Target, STAS domain-containing protein: MVTKKISNDEAFTIERHGDVTVITATPALEKLSFRLEEQAADLILEPIRRQDAPLIVFDLSRVNYFGSMFLALLIRTWKLATASGGSMAISGVTARTRELLRVTSLDIVWPIYDTRSEAVAALELD

Starting binder, a 72-residue minibinder: DDIIEYYEYLFLVVYSELLKEGKGEEDAEKVLKEYRKDIKEMKEKGGSEEELIKVYRYYNRLLIEIFIKSIQ

Co-folded model of the target and the binder:
């Protein structure tokens, strides 16, 4: 597996688990400025644009909060993956981040799994 | 982040992404119109933060539902 750094403070790590790309948000994400979030979005979204039927897992197990800019990133990633015939899932939410997804209604957009392994397995079965 | 600012930004992002799809635009425009009207009225009558949050949540959900359909 190859881990790729996206920002100076490693806001994300990216790993391949078979055909599934796992993007793990780190605590540095909670303090990401708007300008830094745009740069991170380009790094995540550009490779997905080049893939056919991308399978994406966002692992949120290392964070207990995320800002509106990260939600925008999740939405853009999901749109891009879906438009290319792929799919996206969330794993590892805390009670607080699960509630944030619920109150924003984003929990109807993405399946949510307890662990990254469950999410990866689910996406590979599709 | 303030939860109201969260909803405002989320609505703009979803709406913007929806318009790029070329499907669901008319439904989304109706939602936007009602959203702006209801938010304005709630603020003008001095509605509580909780009342305002409920209006934001309602319209964000409607827009997200249209957006999902536009992608599928």
């Amino acid at each position: 597996m190859v881990t790729k750094k996206i920002s100076n403070d490693e806001a994300f790590t990216i790993e391949r688990h078979g055909d599934v790309t796992v993007i793990t948000a780190t605590p540095a994400l909670e303090k990401l400025s708007f300008r830094l979030e745009e740069q991170a979005a380009d790094l995540i979204l550009e490779p997905i644009r080049r893939q056919d039927a991308p399978l994406i897992v966002f692992d949120l197990s290392r964070v207990n909060y995320f800002g509106s800019m990260f939600l925008a990133l999740l939405i853009r990633t999901w749109k891009l993956a879906t438009a290319s015939g792929g799919s996206m899932a969330i794993s590892g939410v805390t009670a607080r981040t699960r509630e944030l997804l619920r109150v924003t209604s984003l929990d109807i957009v993405w399946p949510i799994y307890d662990t990254r392994s469950e999410a990866v397995a689910a996406l590979e079965l599709d | 982040d303030d939860i109201i600012e969260y909803y405002e930004y989320l609505f703009l992002v979803v709406y913007s992404e929806l318009l790029k799809e070329g499907k669901g635009e008319e439904d989304a425009e109706k939602v936007l119109k009602e959203y702006r009207k209801d938010i304005k009225e709630m603020k003008e009558k001095g509605g509580s933060e909780e009342e305002l949050i409920k209006v934001y949540r309602y319209y964000n959900r409607l827009l997200i539902e249209i957006f999902i359909k536009s992608i599928q």

All structures and binding changes here are computed from predicted interfaces, not measured.

## Mutant 1

The D1R, I3V, Y7Q variant is predicted to associate less readily than the starting binder, which remains the incumbent, or best design so far. Originally, N-terminal D1 hydrogen-bonds to the backbone of target S68. On helix 1, I3 grazes target L100, while Y7 lies against target V103 and T104 and hydrogen-bonds to the V103 backbone. The mutant has no reliable pose, though polar glutamine may suit this largely nonpolar patch poorly.

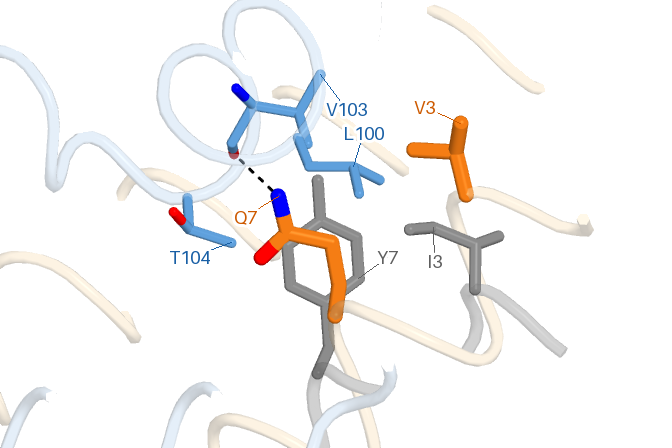
Y7Q and I3V near target L100, V103 and T104, with old side chains gray, new ones orange and target residues blue. In every panel, a dashed line is a polar contact in that particular model; the text follows the consensus of the predictions, so the two can differ.

## Mutant 2

Following Y7I and E17D, predicted binding is reduced. E17, on helix 1, forms salt bridges with target R76 and K79. Aspartate keeps the charge but may be too short to reach them, while isoleucine removes the ring at position 7. With no dependable pose, either could be responsible.

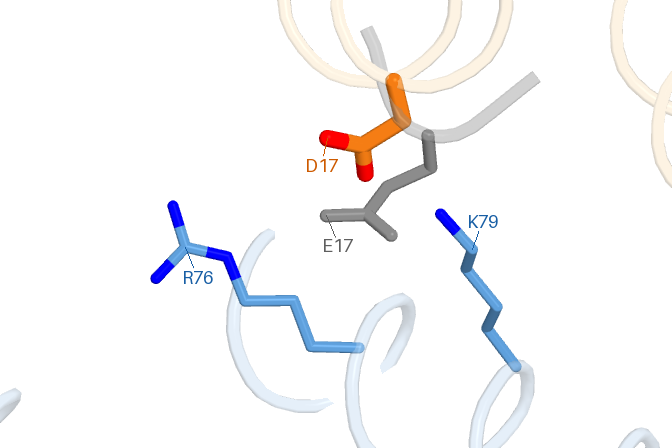
E17D beside target R76 and K79.

## Mutant 3

If R61K and F67Y are introduced on helix 3, binding is expected to weaken sharply. R61 rests against target S105, and F67 against target I75, W78 and K79. Both substitutions are conservative, yet the mutant cannot be placed with confidence, and the old contacts do not explain so large a drop.

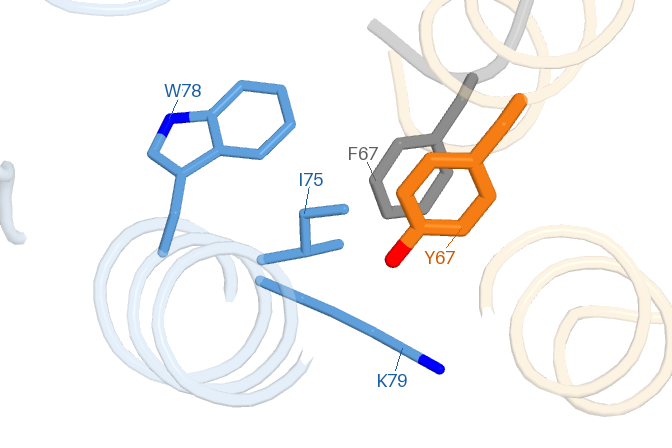
F67Y beside target I75, W78 and K79.

## Mutant 4

With R57S and I64P, predicted binding goes far down. On helix 3, R57 lies against target V103 and hydrogen-bonds to its backbone, despite the like charge of target R102 nearby. I64 contacts target I108. No trustworthy pose emerges, but serine probably lacks the reach of arginine, and proline is likely to disrupt the helix.

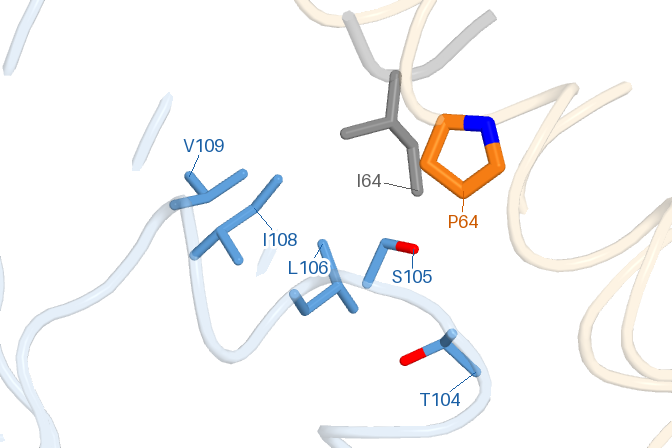
I64P near target T104, S105, L106, I108 and V109.

## Mutant 5

Y9F with E17D probably impairs binding severely. Y9, on helix 1, covers target S68, M69 and A72, and phenylalanine removes only its hydroxyl. The mutant's pose is uncertain. E17D is shared with mutant 2, which casts suspicion on the shortened acid, but it is never tested alone.

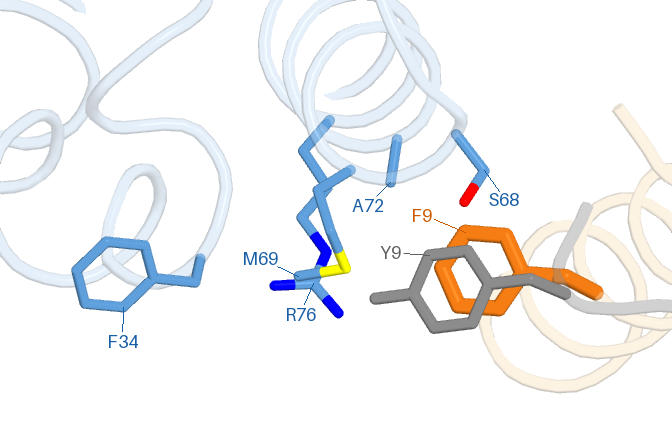
Y9F near target F34, S68, M69, A72 and R76.

## Mutant 6

The Y9N, V13I variant is predicted to associate more readily and becomes the incumbent. N9 keeps only the contact with target S68, while position 13, a helical turn along, now reaches target S68 as well as A72. Removing the ring may leave room for isoleucine to fit against these small residues. The gain belongs to the pair, and comes although E17 stops packing against target K79, and R57 against target V103.

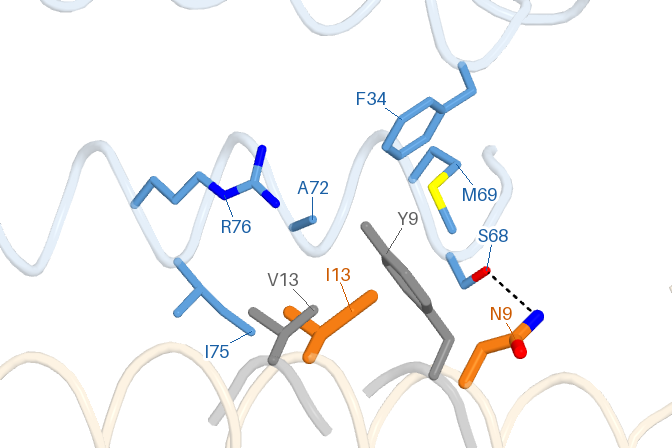
V13I and Y9N near target F34, S68, M69, A72, I75 and R76.

## Mutant 7

Following Y7L and G24A, predicted binding is enhanced, and both are carried forward. L7 stays against target T104 but gives up tyrosine's packing and hydrogen bond with target V103. Binder R57 regains its V103 contact and hydrogen-bonds to the backbone of target R102, perhaps because leucine leaves it room. Loop position 24 has no lasting target contact before or after, though alanine might stiffen the binder.

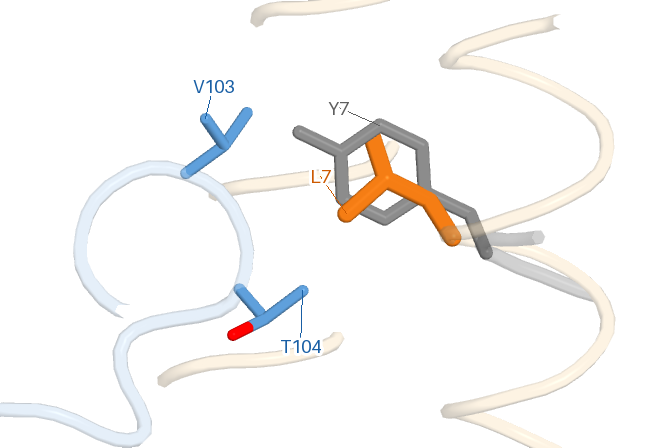
Y7L beside target V103 and T104.

## Mutant 8

If Y6F and F67Y are introduced, binding is expected to weaken greatly. Y6, on helix 1, sits among target Y65, G67, L71, L100 and T104 and hydrogen-bonds to the backbone of target F66. F6 stays in this pocket and picks up target S68, but loses Y65 and the hydrogen bond. Y67 keeps target I75 and W78 but loses K79, and binder I71 leaves target T82. Losses at both ends of the interface may add up.

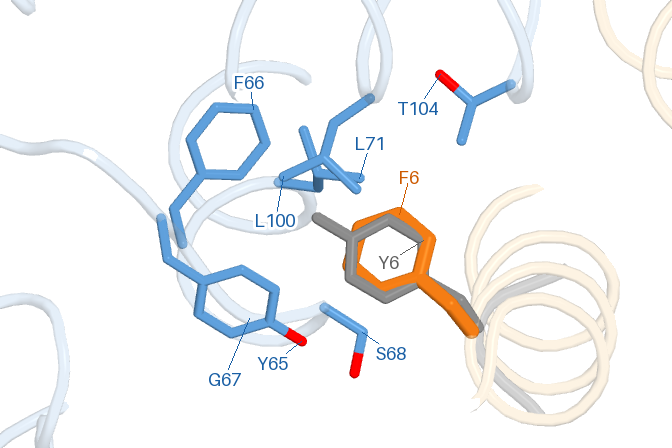
Y6F among target Y65, F66, G67, S68, L71, L100 and T104.

## Mutant 9

With I3E and L10Y on helix 1, predicted binding goes down. I3 sits against target V103, which the charged glutamate only brushes. Y10 keeps leucine's contact with target T104, hydrogen-bonds to its backbone and reaches target L71 and L106. Meanwhile L7 moves from T104 to V103, D1 loses a salt bridge with target R96, and R57 loses its bond to target R102. The ring's new contacts apparently do not cover these costs.

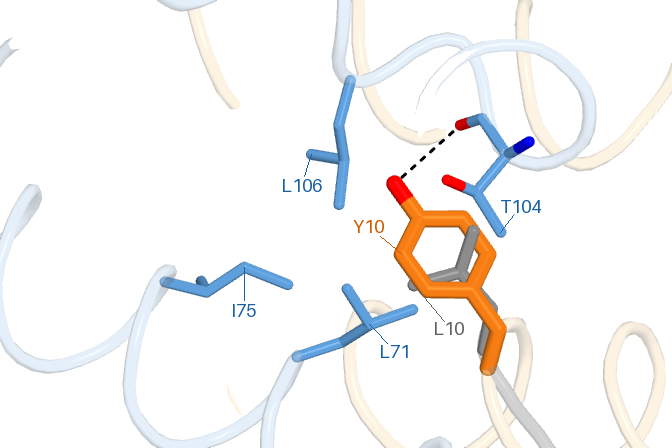
L10Y near target L71, I75, T104 and L106.

## Mutant 10

E21V with R61Q probably impairs binding severely. E21, on helix 1, forms a salt bridge with target K79, which valine cannot replace and hardly reaches. R61 lies along target S105 and I108, whereas the shorter glutamine only skims S105. The bridge from D1 to target R96 also goes. Both positions plausibly benefit from a long side chain.

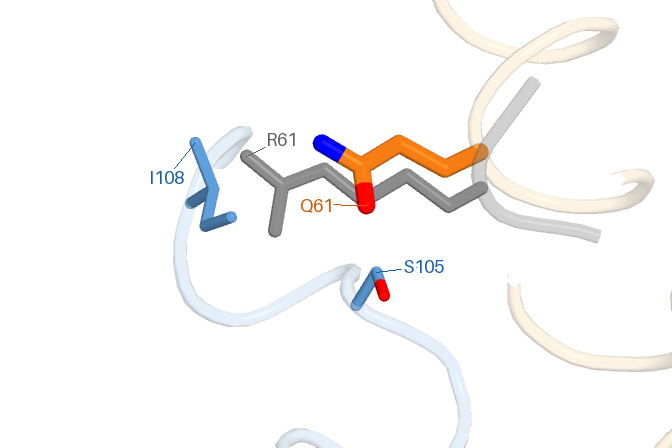
R61Q beside target S105 and I108.

## Mutant 11

The D1N, L18I, I68M variant is predicted to associate about as readily as the incumbent and is not kept. N1 loses the salt bridge to target R96, and position 18 on helix 1 has no steady target contact either way. On helix 3, M68 keeps target W78 and V109 and adds I108. These changes may be minor or may cancel.

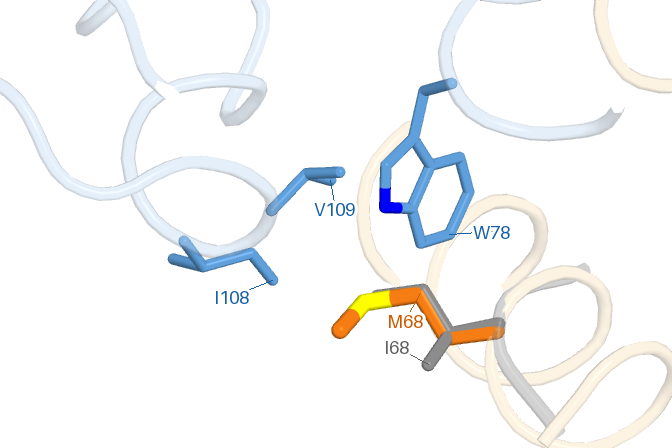
I68M beside target W78, I108 and V109.

## Mutant 12

Following Y6F, E17L and F67Y, predicted binding is enhanced, giving a new incumbent. The pose shifts. F6 trades the hydroxyl's hydrogen bond for one from its own backbone to target S68, and nestles against target F66, G67, S68, L71 and L100. Binder L10 moves from target T104 to S68, L71 and A72. L17 stays against target R76 but cannot bridge to K79. Y67 exchanges target W78 for R76, keeps I75 and K79, and hydrogen-bonds to K79 through its backbone.

Only E17L separates this from mutant 8, so leucine makes the difference in this background. It may suit the nonpolar stem of R76 and free the binder to settle differently.

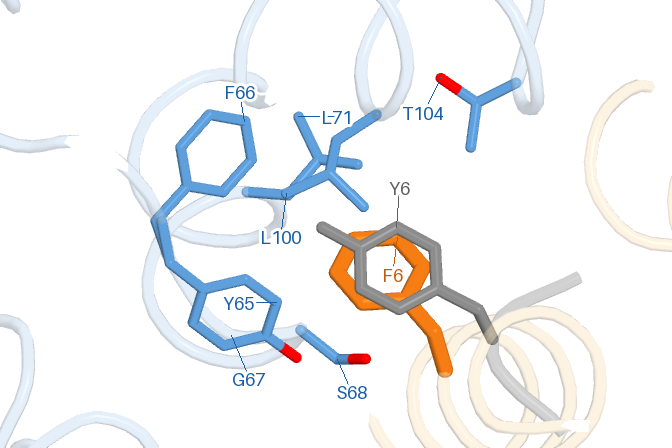
Y6F among target Y65, F66, G67, S68, L71, L100 and T104.

## Mutant 13

If L10R and R57K are introduced, binding is expected to weaken sharply, so neither is kept. No credible pose results. Arginine at position 10 would probably bury a charge against target L71 and A72. Lysine at 57 may be unable to reproduce arginine's hydrogen bonds to target S105 and the V103 backbone.

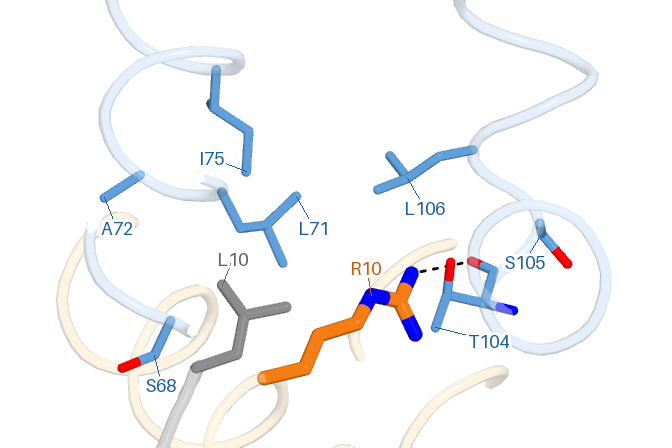
L10R near target S68, L71, A72, I75, T104, S105 and L106.

## Mutant 14

With I68M alone, predicted binding stays about level, and the incumbent stands. Both side chains lie against target W78 and K79, and binder R61 settles against target S105 without evident benefit. Either hydrophobic residue seems adequate here.

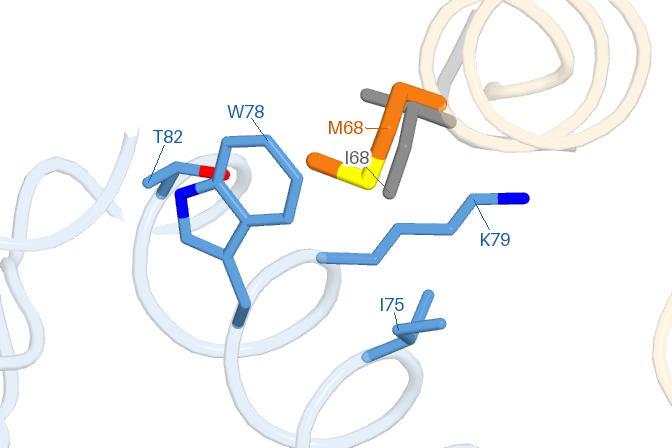
I68M near target I75, W78, K79 and T82.

## Mutant 15

F6R with R61K and Q72R probably impairs binding severely. R61 and the C-terminal Q72 touch the target only lightly, whereas F6 fills the pocket by target L71 and L100. A charge in that pocket is the likeliest cause, but the pose is unresolved, and R61K also appears in the much weaker mutant 3.

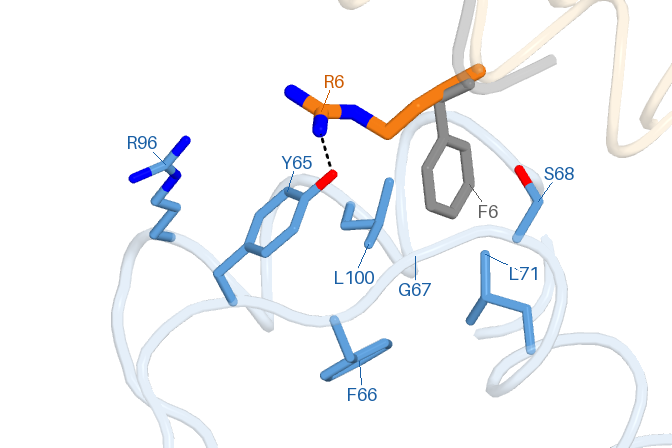
F6R among target Y65, F66, G67, S68, L71, R96 and L100.

## Mutant 16

The I71P variant is predicted to associate more readily and becomes the incumbent. I71, in the tail after helix 3, has no stable target contact by this stage. Proline just grazes target K79, but binder Q72 now rests against target A83. Proline may hold the tail in a useful shape, and here it lies outside the helix.

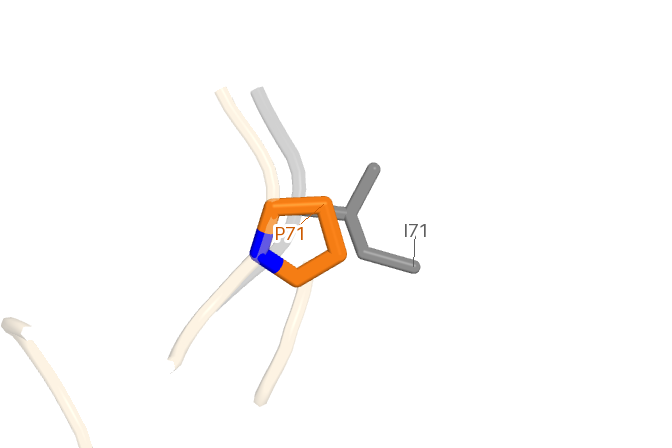
I71P, with no target residue close enough to be drawn.

## Mutant 17

Following I3A, predicted binding is reduced. Alanine still meets target V103, and binder F6 and L7 gain contact with target T104, L7 also with V103. However, R57 loses its hydrogen bonds to target S105 and the R102 backbone. The bulk of isoleucine may keep this end of the binder aligned for those bonds.

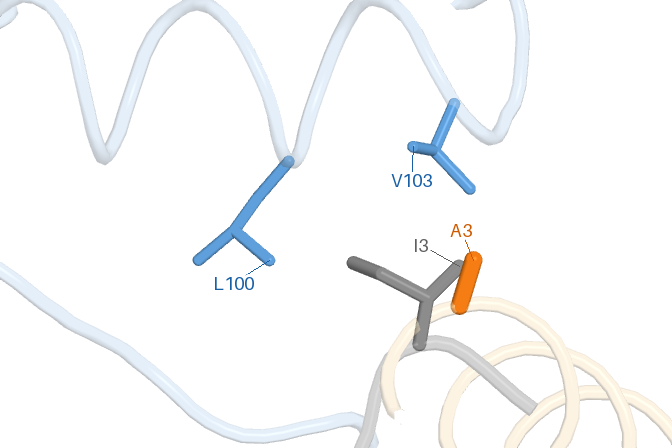
I3A near target L100 and V103.

## Mutant 18

If F6S is introduced, binding is expected to weaken. The ring's contacts with target F66, G67, S68 and L71 vanish, and serine only skirts target L100, V103 and T104. Binder L10 slips from target L71 and A72 to T104 and L106, and I13 from target M69 to L71. The ring appears to anchor helix 1.

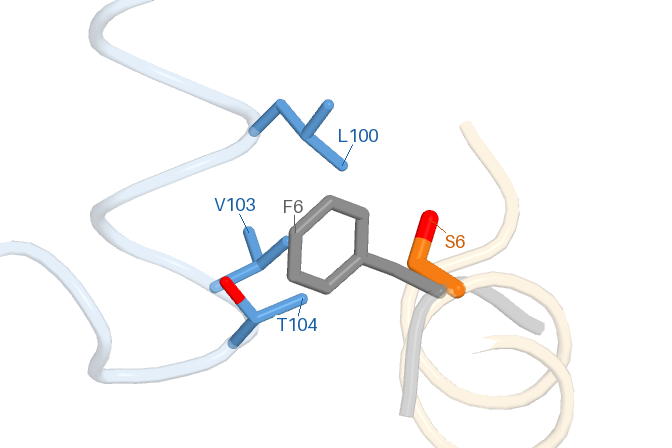
F6S near target L100, V103 and T104, with the old binder laid onto the new pose.

## Mutant 19

With E21M and Y67N, predicted binding goes far down. Methionine cannot keep the salt bridge to target K79, and asparagine offers little surface to replace the ring against target I75, R76 and K79. No firm pose is available, but weakening the hold on K79 from both helices is a plausible cause.

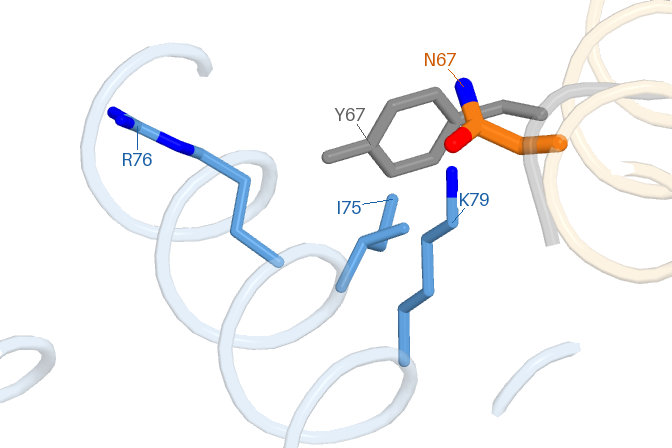
Y67N near target I75, R76 and K79, with the variant laid onto the earlier design's pose.

## Best design

Mutant 16 is the best overall, with a confidently modelled interface and far better predicted binding than the start. It carries Y6F, Y7L, Y9N, V13I, E17L, G24A, F67Y and I71P.

Final sequence: DDIIEFLENLFLIVYSLLLKEGKAEEDAEKVLKEYRKDIKEMKEKGGSEEELIKVYRYYNRLLIEIYIKSPQ

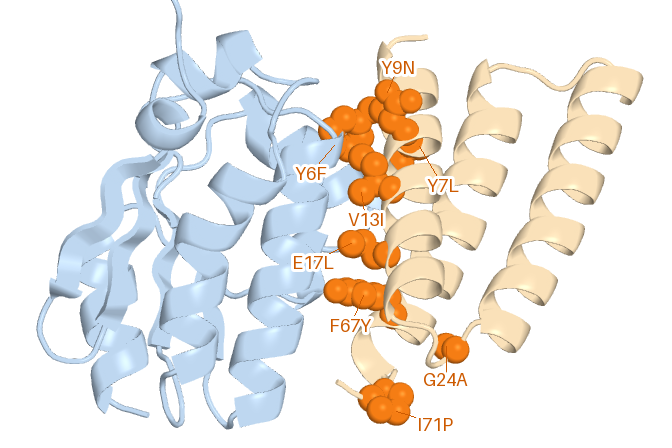
The final complex, with the target pale blue, the binder pale orange and side chains that differ from the start as orange spheres.

## What the target wants

The predictions favor a nonpolar face on helix 1: an aromatic ring at position 6 in the pocket by target L71 and L100, I3 against target V103, L10 and I13 over target S68 and A72, and L17 against target R76. L7 and N9 belong to improving pairs, though neither is isolated.

On helix 3, they favor R57 hydrogen-bonding to target S105 and the R102 and V103 backbone, I64 and an aromatic at 67 against target I75, and isoleucine or methionine at 68 against target W78. E21 supplies a salt bridge to target K79, and P71 suits the tail. F6 and Y67 help only as a set with L17.

The predictions argue against shrinking positions 3 or 6, and against the F6 and Y67 pair while E17 remains. On evidence from combined substitutions only, they also disfavor charge at 3, 6 or 10, aspartate at 17, proline within helix 3, and replacing E21, R57 or R61.